The surface this nanobody covers is a patch of helix, strand and loop, where hydrophobic side chains lie among charged, mostly acidic ones. It belongs to a T6SS immunity protein Tdi1 C-terminal domain-containing protein from Saccharopolyspora.

Target sequence: MFEQFLDAYRLTATDGGQEVLDSVHPVLAPLFSQLGGSTFDDGLYRVHTPASAAVIDGFVVDAFPELDGRVACFGFDWLGQQWAIDTGSGSPGDPHVLLINPNTAEVSPFPIAFSRFHDEVFVDIKDLGERHLGEWAAEYPGQLPLAFDECVGNRIPIFAGGADSFENMSKQDVRVLWGTHSQILAQLR

Starting nanobody: QVKLEESGGGSVQTGGSLRLTCAASGRTDDIVMTGWFRQAPGKEREFVSGILPRGAVSGYADSVKGRFTISRDNAKNTVDLQMNSLKPEDTAIYYCAAIVRLRWSETPEGYDYWGQGTQVTVSS

This is the structural model for those sequences.
């Protein structure tokens, strides 16, 4: 499930790892048990813990009420975008994946089974994310590695008219980013 | 800027095979997904298949699954659609398209760049 992913991504920190996972969706248990709280490539990708996922799931549902009862976040990238399973898609034992962007307010279904996602899709797209992070880090040196709960998000969300530029980005707590942007999005509805 | 150019279209009898090629040029490093679409006479443009930058297949339309194979050659910057066991209902203009943002789409509206199309005609 994660063999090709672990060959391609470099583990750079671990926060909280191998907890008992009684309260998580069964599909996510292998990921959280093996890799929960892991940081890859200095913050390019983080695997949630059960606790961090629960907090972010709340903000995701606040931002996107149509996802209530369907979404379970499992990881996030350096921009604070969430990777989640959609329990209403694919098969019950192997749901499809969503990408959820707090800056653009986009929910992008990835119709790939969760069991195949890390090794097939996430390995394939690593170079794109790595190049984008590398360009930002070159412009703003000394900001890496990102701590587990850090991301680089828009100061003004794109969905609220913020510019798609490095000047409109800052390192911040992922819960602050999601909490702030989900409230703005909810108020615009 | 990404430029896409299709080739390999033509006429073939039922049960025959064709191989379409999409050649990409320009900022090809920005491509997240390359897809094939088709438009039959009097119908809307429909998704056929898609592929990620390193060759993971995003999917096939149900109507072509098991008969069509998408593949890519990164040395040539090409994406091919091998079409086997062709049927008259496969007659369409086939379009290559690309997404340059991290997004998965099987609708035309999700794609940023388009080729001009190549005609495929399958005769009885």
């Amino acid at each position: 499930m994660f063999e090709q992913f672990l060959d391609a991504y470099r583990l750079t920190a671990t926060d909280g790892g191998q907890e008992v996972l009684d309260s998580v969706h069964p599909v996510l248990a292998p990921l959280f048990s093996q890799l929960g709280g892991s940081t890859f490539d200095d913050g390019l990708y983080r695997v949630h813990t059960p606790a961090s996922a629960a907090v972010i799931d709340g903000f995701v549902v606040d931002a996107f009420p149509e996802l209530d009862g369907r979404v379970a976040c499992f990881g996030f990238d350096w921009l604070g975008q969430q990777w989640a399973i959609d329990t209403g898609s694919g098969s019950p034992g192997d749901p499809h994946v969503l990408l959820i962007n707090p800056n653009t307010a986009e929910v992008s279904p990835f119709p790939i089974a969760f069991s195949r996602f890390h090794d097939e899709v996430f390995v394939d797209i690593k170079d794109l994310g790595e190049r984008h992070l590398g360009e930002w880090a070159a412009e703003y040196p000394g900001q890496l590695p990102l701590a587990f709960d850090e991301c680089v998000g828009n100061r003004i969300p794109i969905f609220a008219g913020g510019a798609d530029s490095f000047e409109n980005m800052s390192k911040q707590d992922v819960r602050v980013l999601w909490g702030t942007h989900s409230q703005i999005l909810a108020q615009l509805r | 800027q990404v430029k896409l150019e299709e080739s390999g279209g033509g006429s073939v009898q039922t049960g025959g095979s064709l191989r379409l090629t999409c050649a990409a040029s320009g900022r090809t490093d920005d491509i997240v997904m390359t897809g094939w679409f088709r438009q039959a006479p009097g119908k809307e443009r429909e998704f056929v298949s898609g592929i990620l930058p390193r060759g993971a297949v995003s999917g096939y339309a149900d109507s072509v699954k098991g008969r069509f194979t998408i593949s890519r050659d990164n040395a040539k910057n090409t994406v091919d659609l091998q079409m086997n066991s062709l049927k008259p209902e496969d007659t369409a203009i086939y379009y290559c398209a690309a997404i340059v943002r991290l997004r998965w789409s099987e609708t035309p509206e999700g794609y940023d760049y388009w080729g001009q199309g190549t005609q495929v005609t399958v005769s009885s």

Nothing here is measured at the bench: the structures and all effects on binding are computed predictions. Numbering runs sequentially along each chain, without an antibody scheme.

At the start, the binder's CDR1 meets target L128 and R131, and CDR2 sits against target V121 and D124. CDR3 reaches target W83, L99, F110, P111 and I125. Each candidate is made from the running best, initially this design, and compared with it.

Q: Which better describes the candidate with L52→D and G55→D in CDR2: a stronger predicted binder than the running best, or a weaker one?

A: A far weaker one. Binder L52 rests against target V121 and D124, and G55 grazes that same aspartate. The candidate cannot be placed reliably, plausibly because two new negative charges face an acidic side chain.

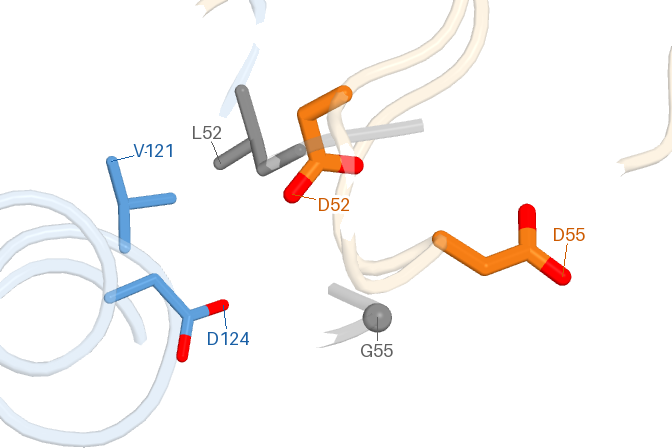
L52→D and G55→D near target V121 and D124, with old side chains gray, new ones orange and target residues blue. Each close-up shows one of several predicted models, with close polar atoms joined by dashes; the discussion ignores those that don't recur across predictions.

Q: Do D29→R in CDR1 and L102→F in CDR3 make the binder stick better?

A: No, predicted binding stays roughly where it was, and neither edit is kept. Binder R29 retains the backbone hydrogen bond to target R131 but brings two positive charges close. F102 trades leucine's contacts with target W83, L99 and I125 for G129. New CDR2 contacts, including a salt bridge from binder R54 to target D127, may offset these costs.

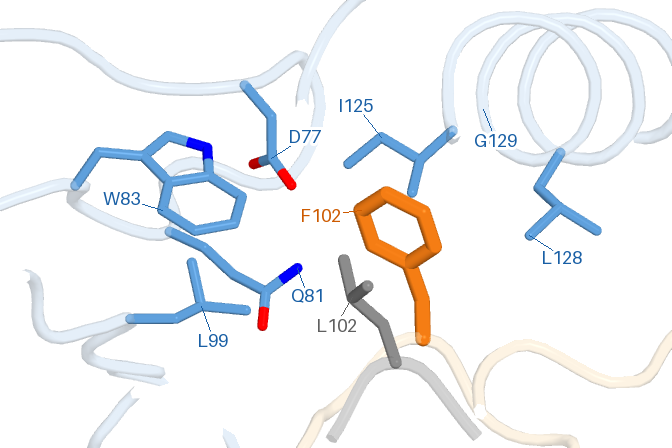
L102→F among target W83, L99, I125 and G129.

Q: What is the predicted effect of P53→V, S58→H and W104→R?

A: Negative, and strongly so. In CDR2, P53 only brushes target D124 and S58 has no lasting partner, whereas W104 in CDR3 lies against the target loop at F110 and P111. No dependable pose emerges. Putting a charge against that nonpolar loop is the likeliest cause, though the edits cannot be separated.

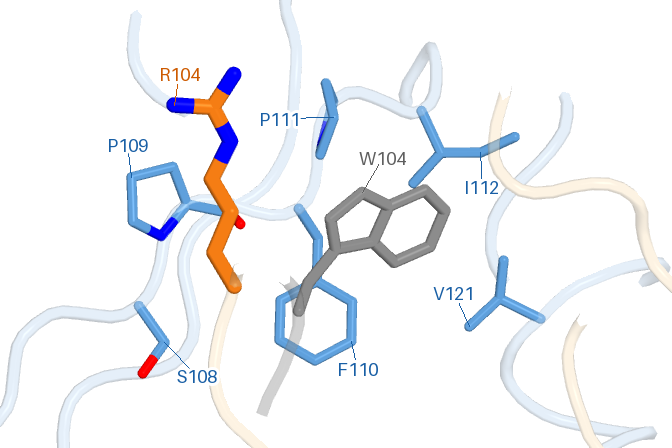
W104→R near target F110 and P111, with the candidate laid onto the earlier design's pose.

Q: With R54→S in CDR2 and E109→D in CDR3, should we expect a stronger binder or a weaker one?

A: A much weaker one is predicted. Binder R54 leans on target D124 and shares a backbone hydrogen bond with it, while binder E109 makes no steady contact. The candidate's placement is uncertain, so these contacts hint at the arginine's importance without explaining so large a loss.

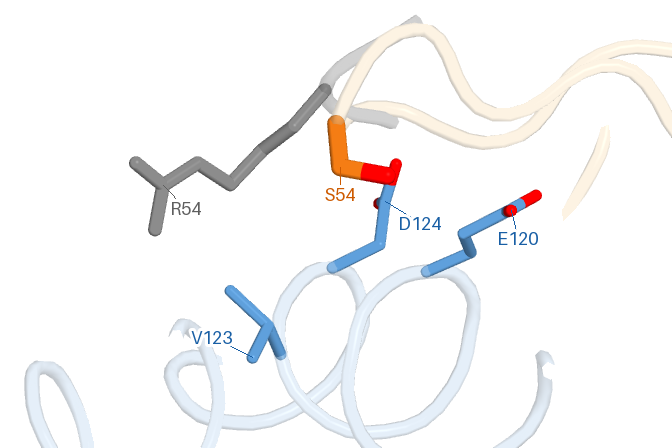
R54→S near target E120, V123 and D124, with the candidate overlaid on the earlier design's pose.

Q: In your view, do V32→Y in CDR1 and A56→R in CDR2 help the binder stick?

A: Yes, they improve predicted binding, and this becomes the running best. Valine reaches only target L128, but the broad tyrosine ring spans F110, I125 and L128. Where alanine has a backbone hydrogen bond to target D124, arginine forms salt bridges with both E120 and D124 on the helix. Binder R54 loses its backbone bond to that aspartate. Either edit could supply the gain.

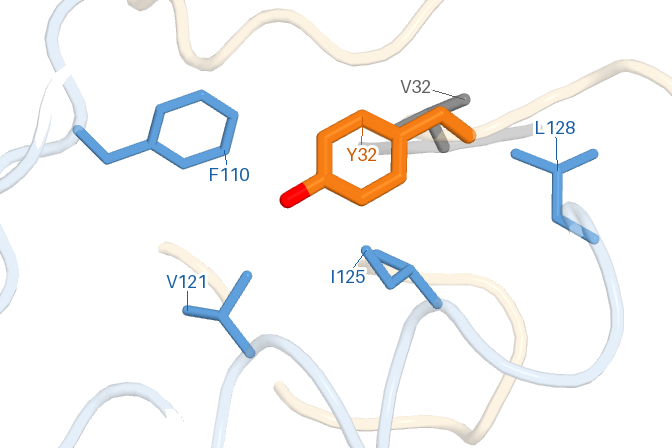
V32→Y beside target F110, V121, I125 and L128.

Q: What do D29→Q and W104→I do to predicted binding?

A: Their effect is negative, by a wide margin. Binder Q29 still touches target R131 but lacks the backbone hydrogen bond. Tryptophan covers target F110, P111 and I112, while isoleucine reaches only F110. A small branched side chain seems a poor substitute for a flat ring, although both edits may contribute.

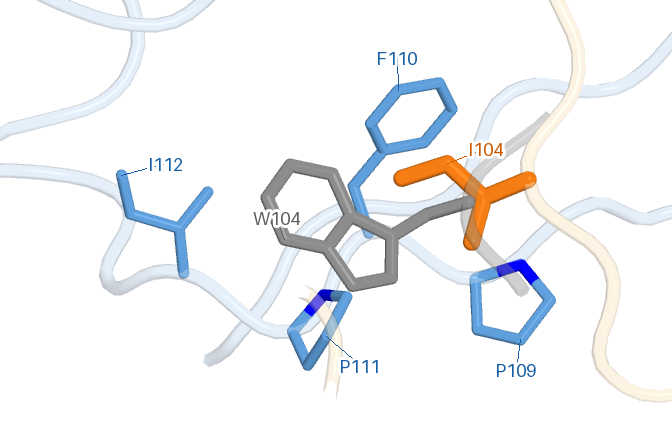
W104→I beside target P109, F110, P111 and I112.

Q: Is the candidate with V100→E and L102→W, both in CDR3, stronger or weaker than the running best?

A: Far weaker in the prediction. Binder V100 has no regular target contact, while L102 nestles against target W83, L99 and I125. No convincing bound arrangement is found. Tryptophan may be too bulky, or the new charge may disturb CDR3.

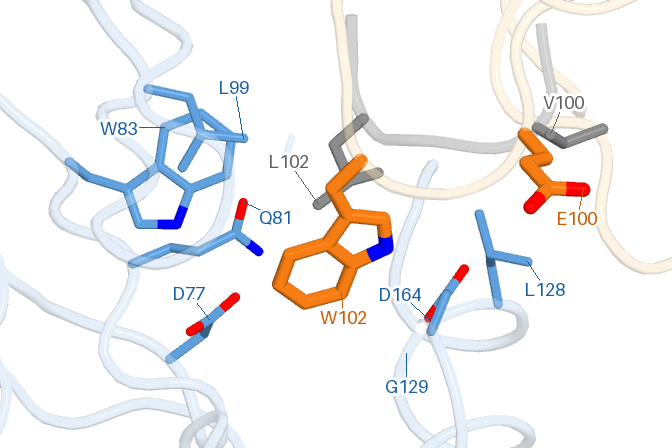
L102→W and V100→E with target D77, Q81, W83, L99 and L128.

Q: Does L102→H on its own make the binder hold on better?

A: No, it makes predicted binding much worse. Histidine keeps the contact with target I125 but gives up W83 and L99, and binder D30 loses its salt bridge to target R131. This single edit suggests that a polar ring suits the hydrophobic patch less well than leucine does.

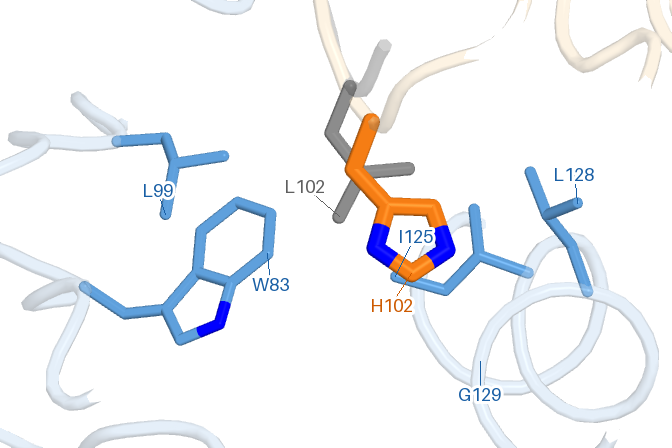
L102→H among target W83, L99, I125, L128 and G129.

Q: What is the effect of D30→W in CDR1 and W104→G in CDR3 on predicted binding?

A: Negative, and sharply so. Binder D30 pairs with target R131, though it also lies near the like charge of E135, and binder W104 covers target F110, P111 and I112. The candidate has no trustworthy pose. Glycine leaves no side chain to cover that loop, a plausible cause, but the edit at 30 may also matter.

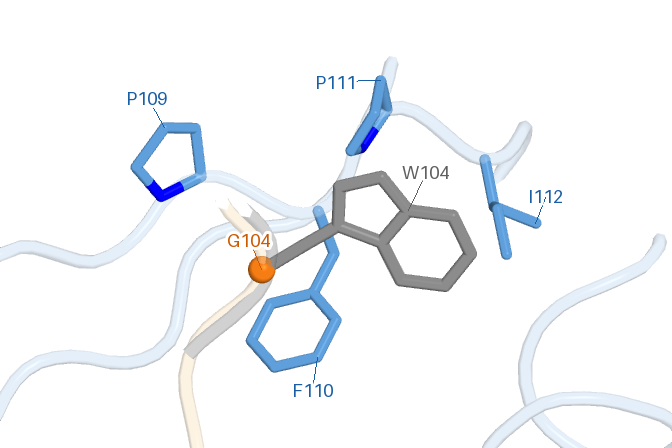
W104→G beside target P109, F110, P111 and I112.

Q: Which better describes the candidate with R103→K in CDR3: stronger than the running best, or weaker?

A: It is predicted to be stronger, and the edit joins the running best. Arginine forms a salt bridge with target E106, whereas lysine, with the same charge, merely skims target F110 in this structure. The contacts do not explain the improvement.

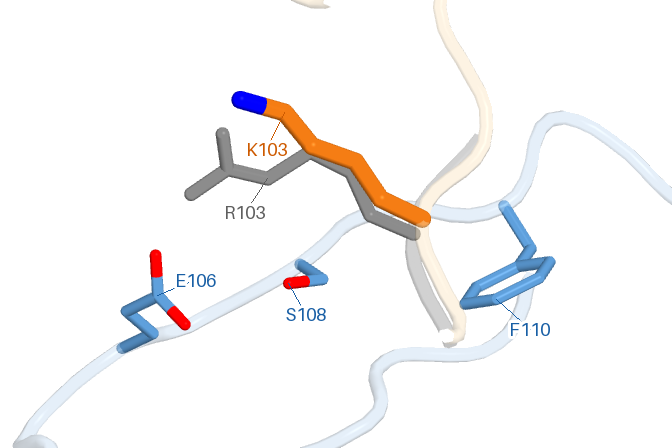
R103→K near target E106, S108 and F110.

Q: Would you expect D30→K, P53→F and R56→N to make the binder stick better?

A: Yes, predicted binding improves, and all three are carried forward. Position 30 makes only glancing contact before and after. Proline at 53 has no steady partner, but phenylalanine rests on target L128 and makes a backbone hydrogen bond to D124. Binder N56 replaces arginine's salt bridges with hydrogen bonds, one to the backbone of target E120 and one from its own backbone to D124. Binder L52 gains contacts with target F110, V121 and D124, while Y32 lets go of target F110, and R54 of target V123. A better-seated CDR2 may account for the gain, but no single edit can be credited.

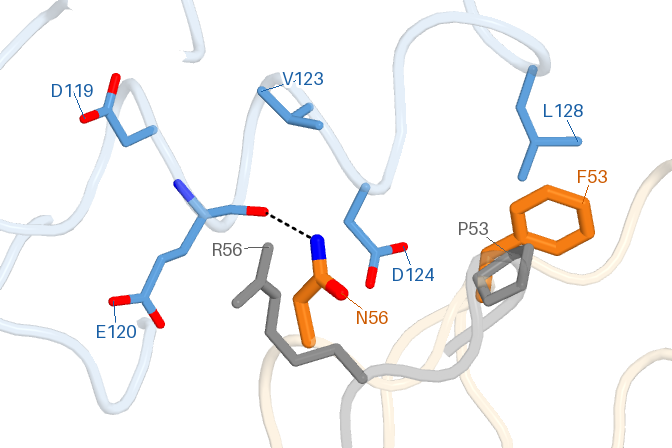
R56→N and P53→F along target E120, V123, D124 and L128.

Q: What verdict sums up the predicted effect of L52→Y, R54→K and L102→Y?

A: Negative, and the loss is large. In the running best, binder L52 fits against target F110, V121 and D124, R54 bonds with target D124 and D127, and L102 meets target W83, L99 and I125. The candidate cannot be positioned with any certainty. Two larger, hydroxyl-bearing rings may fit poorly where the leucines sit, though the lysine could contribute too.

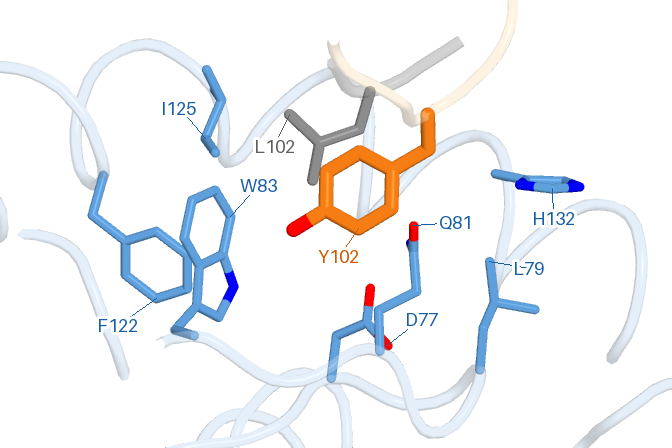
L102→Y among target D77, Q81, W83, F122 and I125.

Q: Do D29→Q, Y32→M and W104→I give a stronger binder or a weaker one?

A: A far weaker one, as computed. Glutamine gives up the salt bridge that binder D29 now makes with target R131. Methionine keeps target I125 and L128 and adds F110, but lacks tyrosine's hydrogen bond to the backbone of G129. Isoleucine touches target F110 and I112, losing P111 and a backbone hydrogen bond to S108. Binder L52 and L102 shed contacts as well. D29→Q and W104→I again come together, so their costs remain entangled.

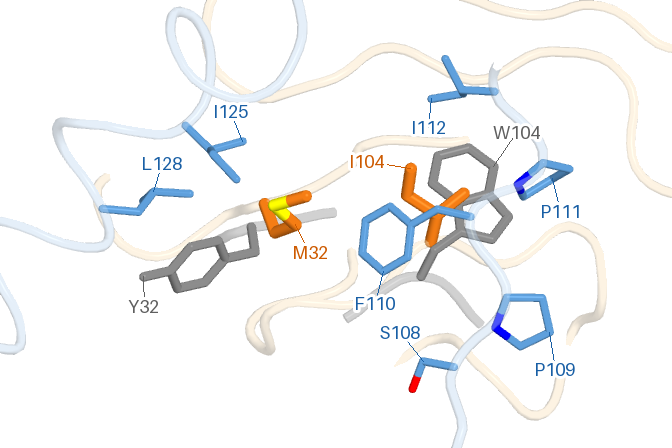
W104→I and Y32→M near target S108, F110, P111, I112, I125 and L128.

Q: Does F53→N alone help the binder grip the target?

A: No, predicted binding is much worse. Phenylalanine lies against target L128 and has a backbone hydrogen bond to D124, while asparagine hardly reaches L128. Binder G55 also loses its backbone bond to target D124, and L52 comes away from target F110 and V121. Extra contacts from binder Y32 and W104 do not make up for this. The ring appears to help hold CDR2 against the helix.

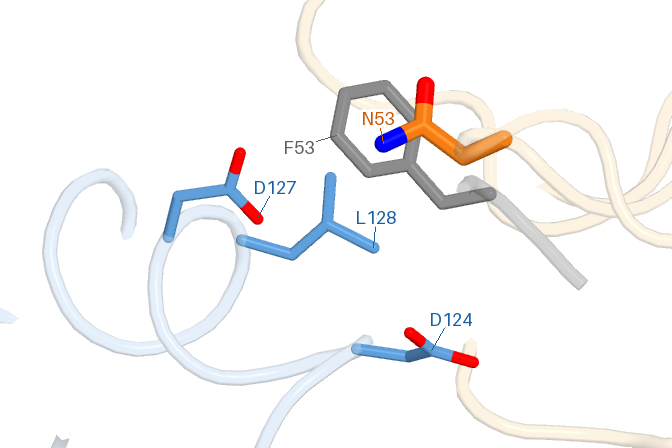
F53→N beside target D124, D127 and L128.

Q: What is the predicted effect of Y32→K?

A: Negative, and heavily so. Tyrosine covers target I125 and L128 and hydrogen-bonds to the backbone of G129. Lysine keeps only the L128 contact, and binder F53 loses its backbone bond to target D124. A flexible, charged chain probably suits this nonpolar surface poorly.

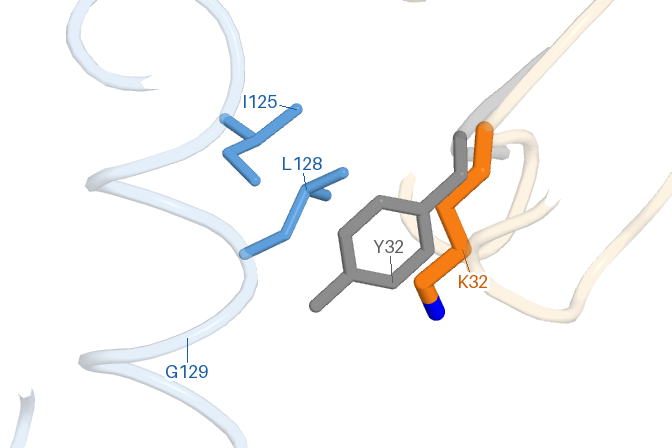
Y32→K beside target I125, L128 and G129.

The best design overall carries D30→K, V32→Y, P53→F, A56→N and R103→K. It is predicted to bind far better than the start, and its interface is modelled with confidence.

Final nanobody: QVKLEESGGGSVQTGGSLRLTCAASGRTDKIYMTGWFRQAPGKEREFVSGILFRGNVSGYADSVKGRFTISRDNAKNTVDLQMNSLKPEDTAIYYCAAIVRLKWSETPEGYDYWGQGTQVTVSS

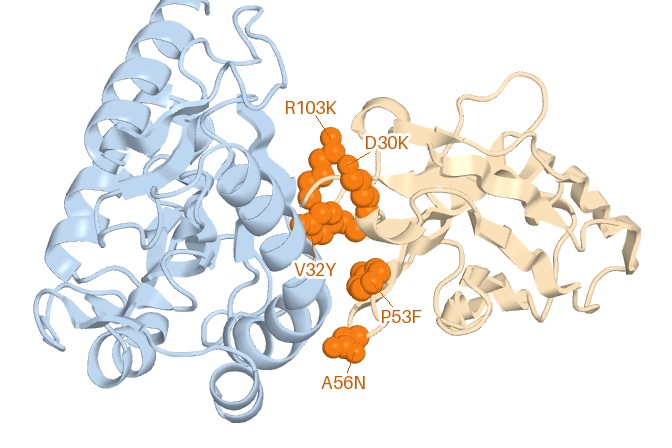
The whole final complex, with the target pale blue, the binder pale orange and the side chains that differ from the start as orange spheres.

What, then, does this target want from a binder? The predictions favor a hydrophobic center bordered by polar bonds. In CDR3, that means leucine at 102 against target W83, L99 and I125, and tryptophan at 104 across target F110 and P111. Along the helical surface, they favor tyrosine at 32 over target I125 and L128, phenylalanine at 53 on target L128, and leucine at 52 against target F110 and V121.

Target D124 is the polar anchor, taking backbone hydrogen bonds from binder positions 53 through 56. Around the edge, the best model pairs binder D29 with target R131, binder R54 with target D127, and binder R101 and K103 with target E106, though none of these bridges is shown to be essential.

The predictions argue most clearly against lysine at 32, asparagine at 53 and histidine at 102, each a polar side chain on a nonpolar surface. Less directly, since those edits come in combination, they discourage acids at 52 and 55 facing target D124, tryptophan or tyrosine at 102, and giving up the tryptophan at 104.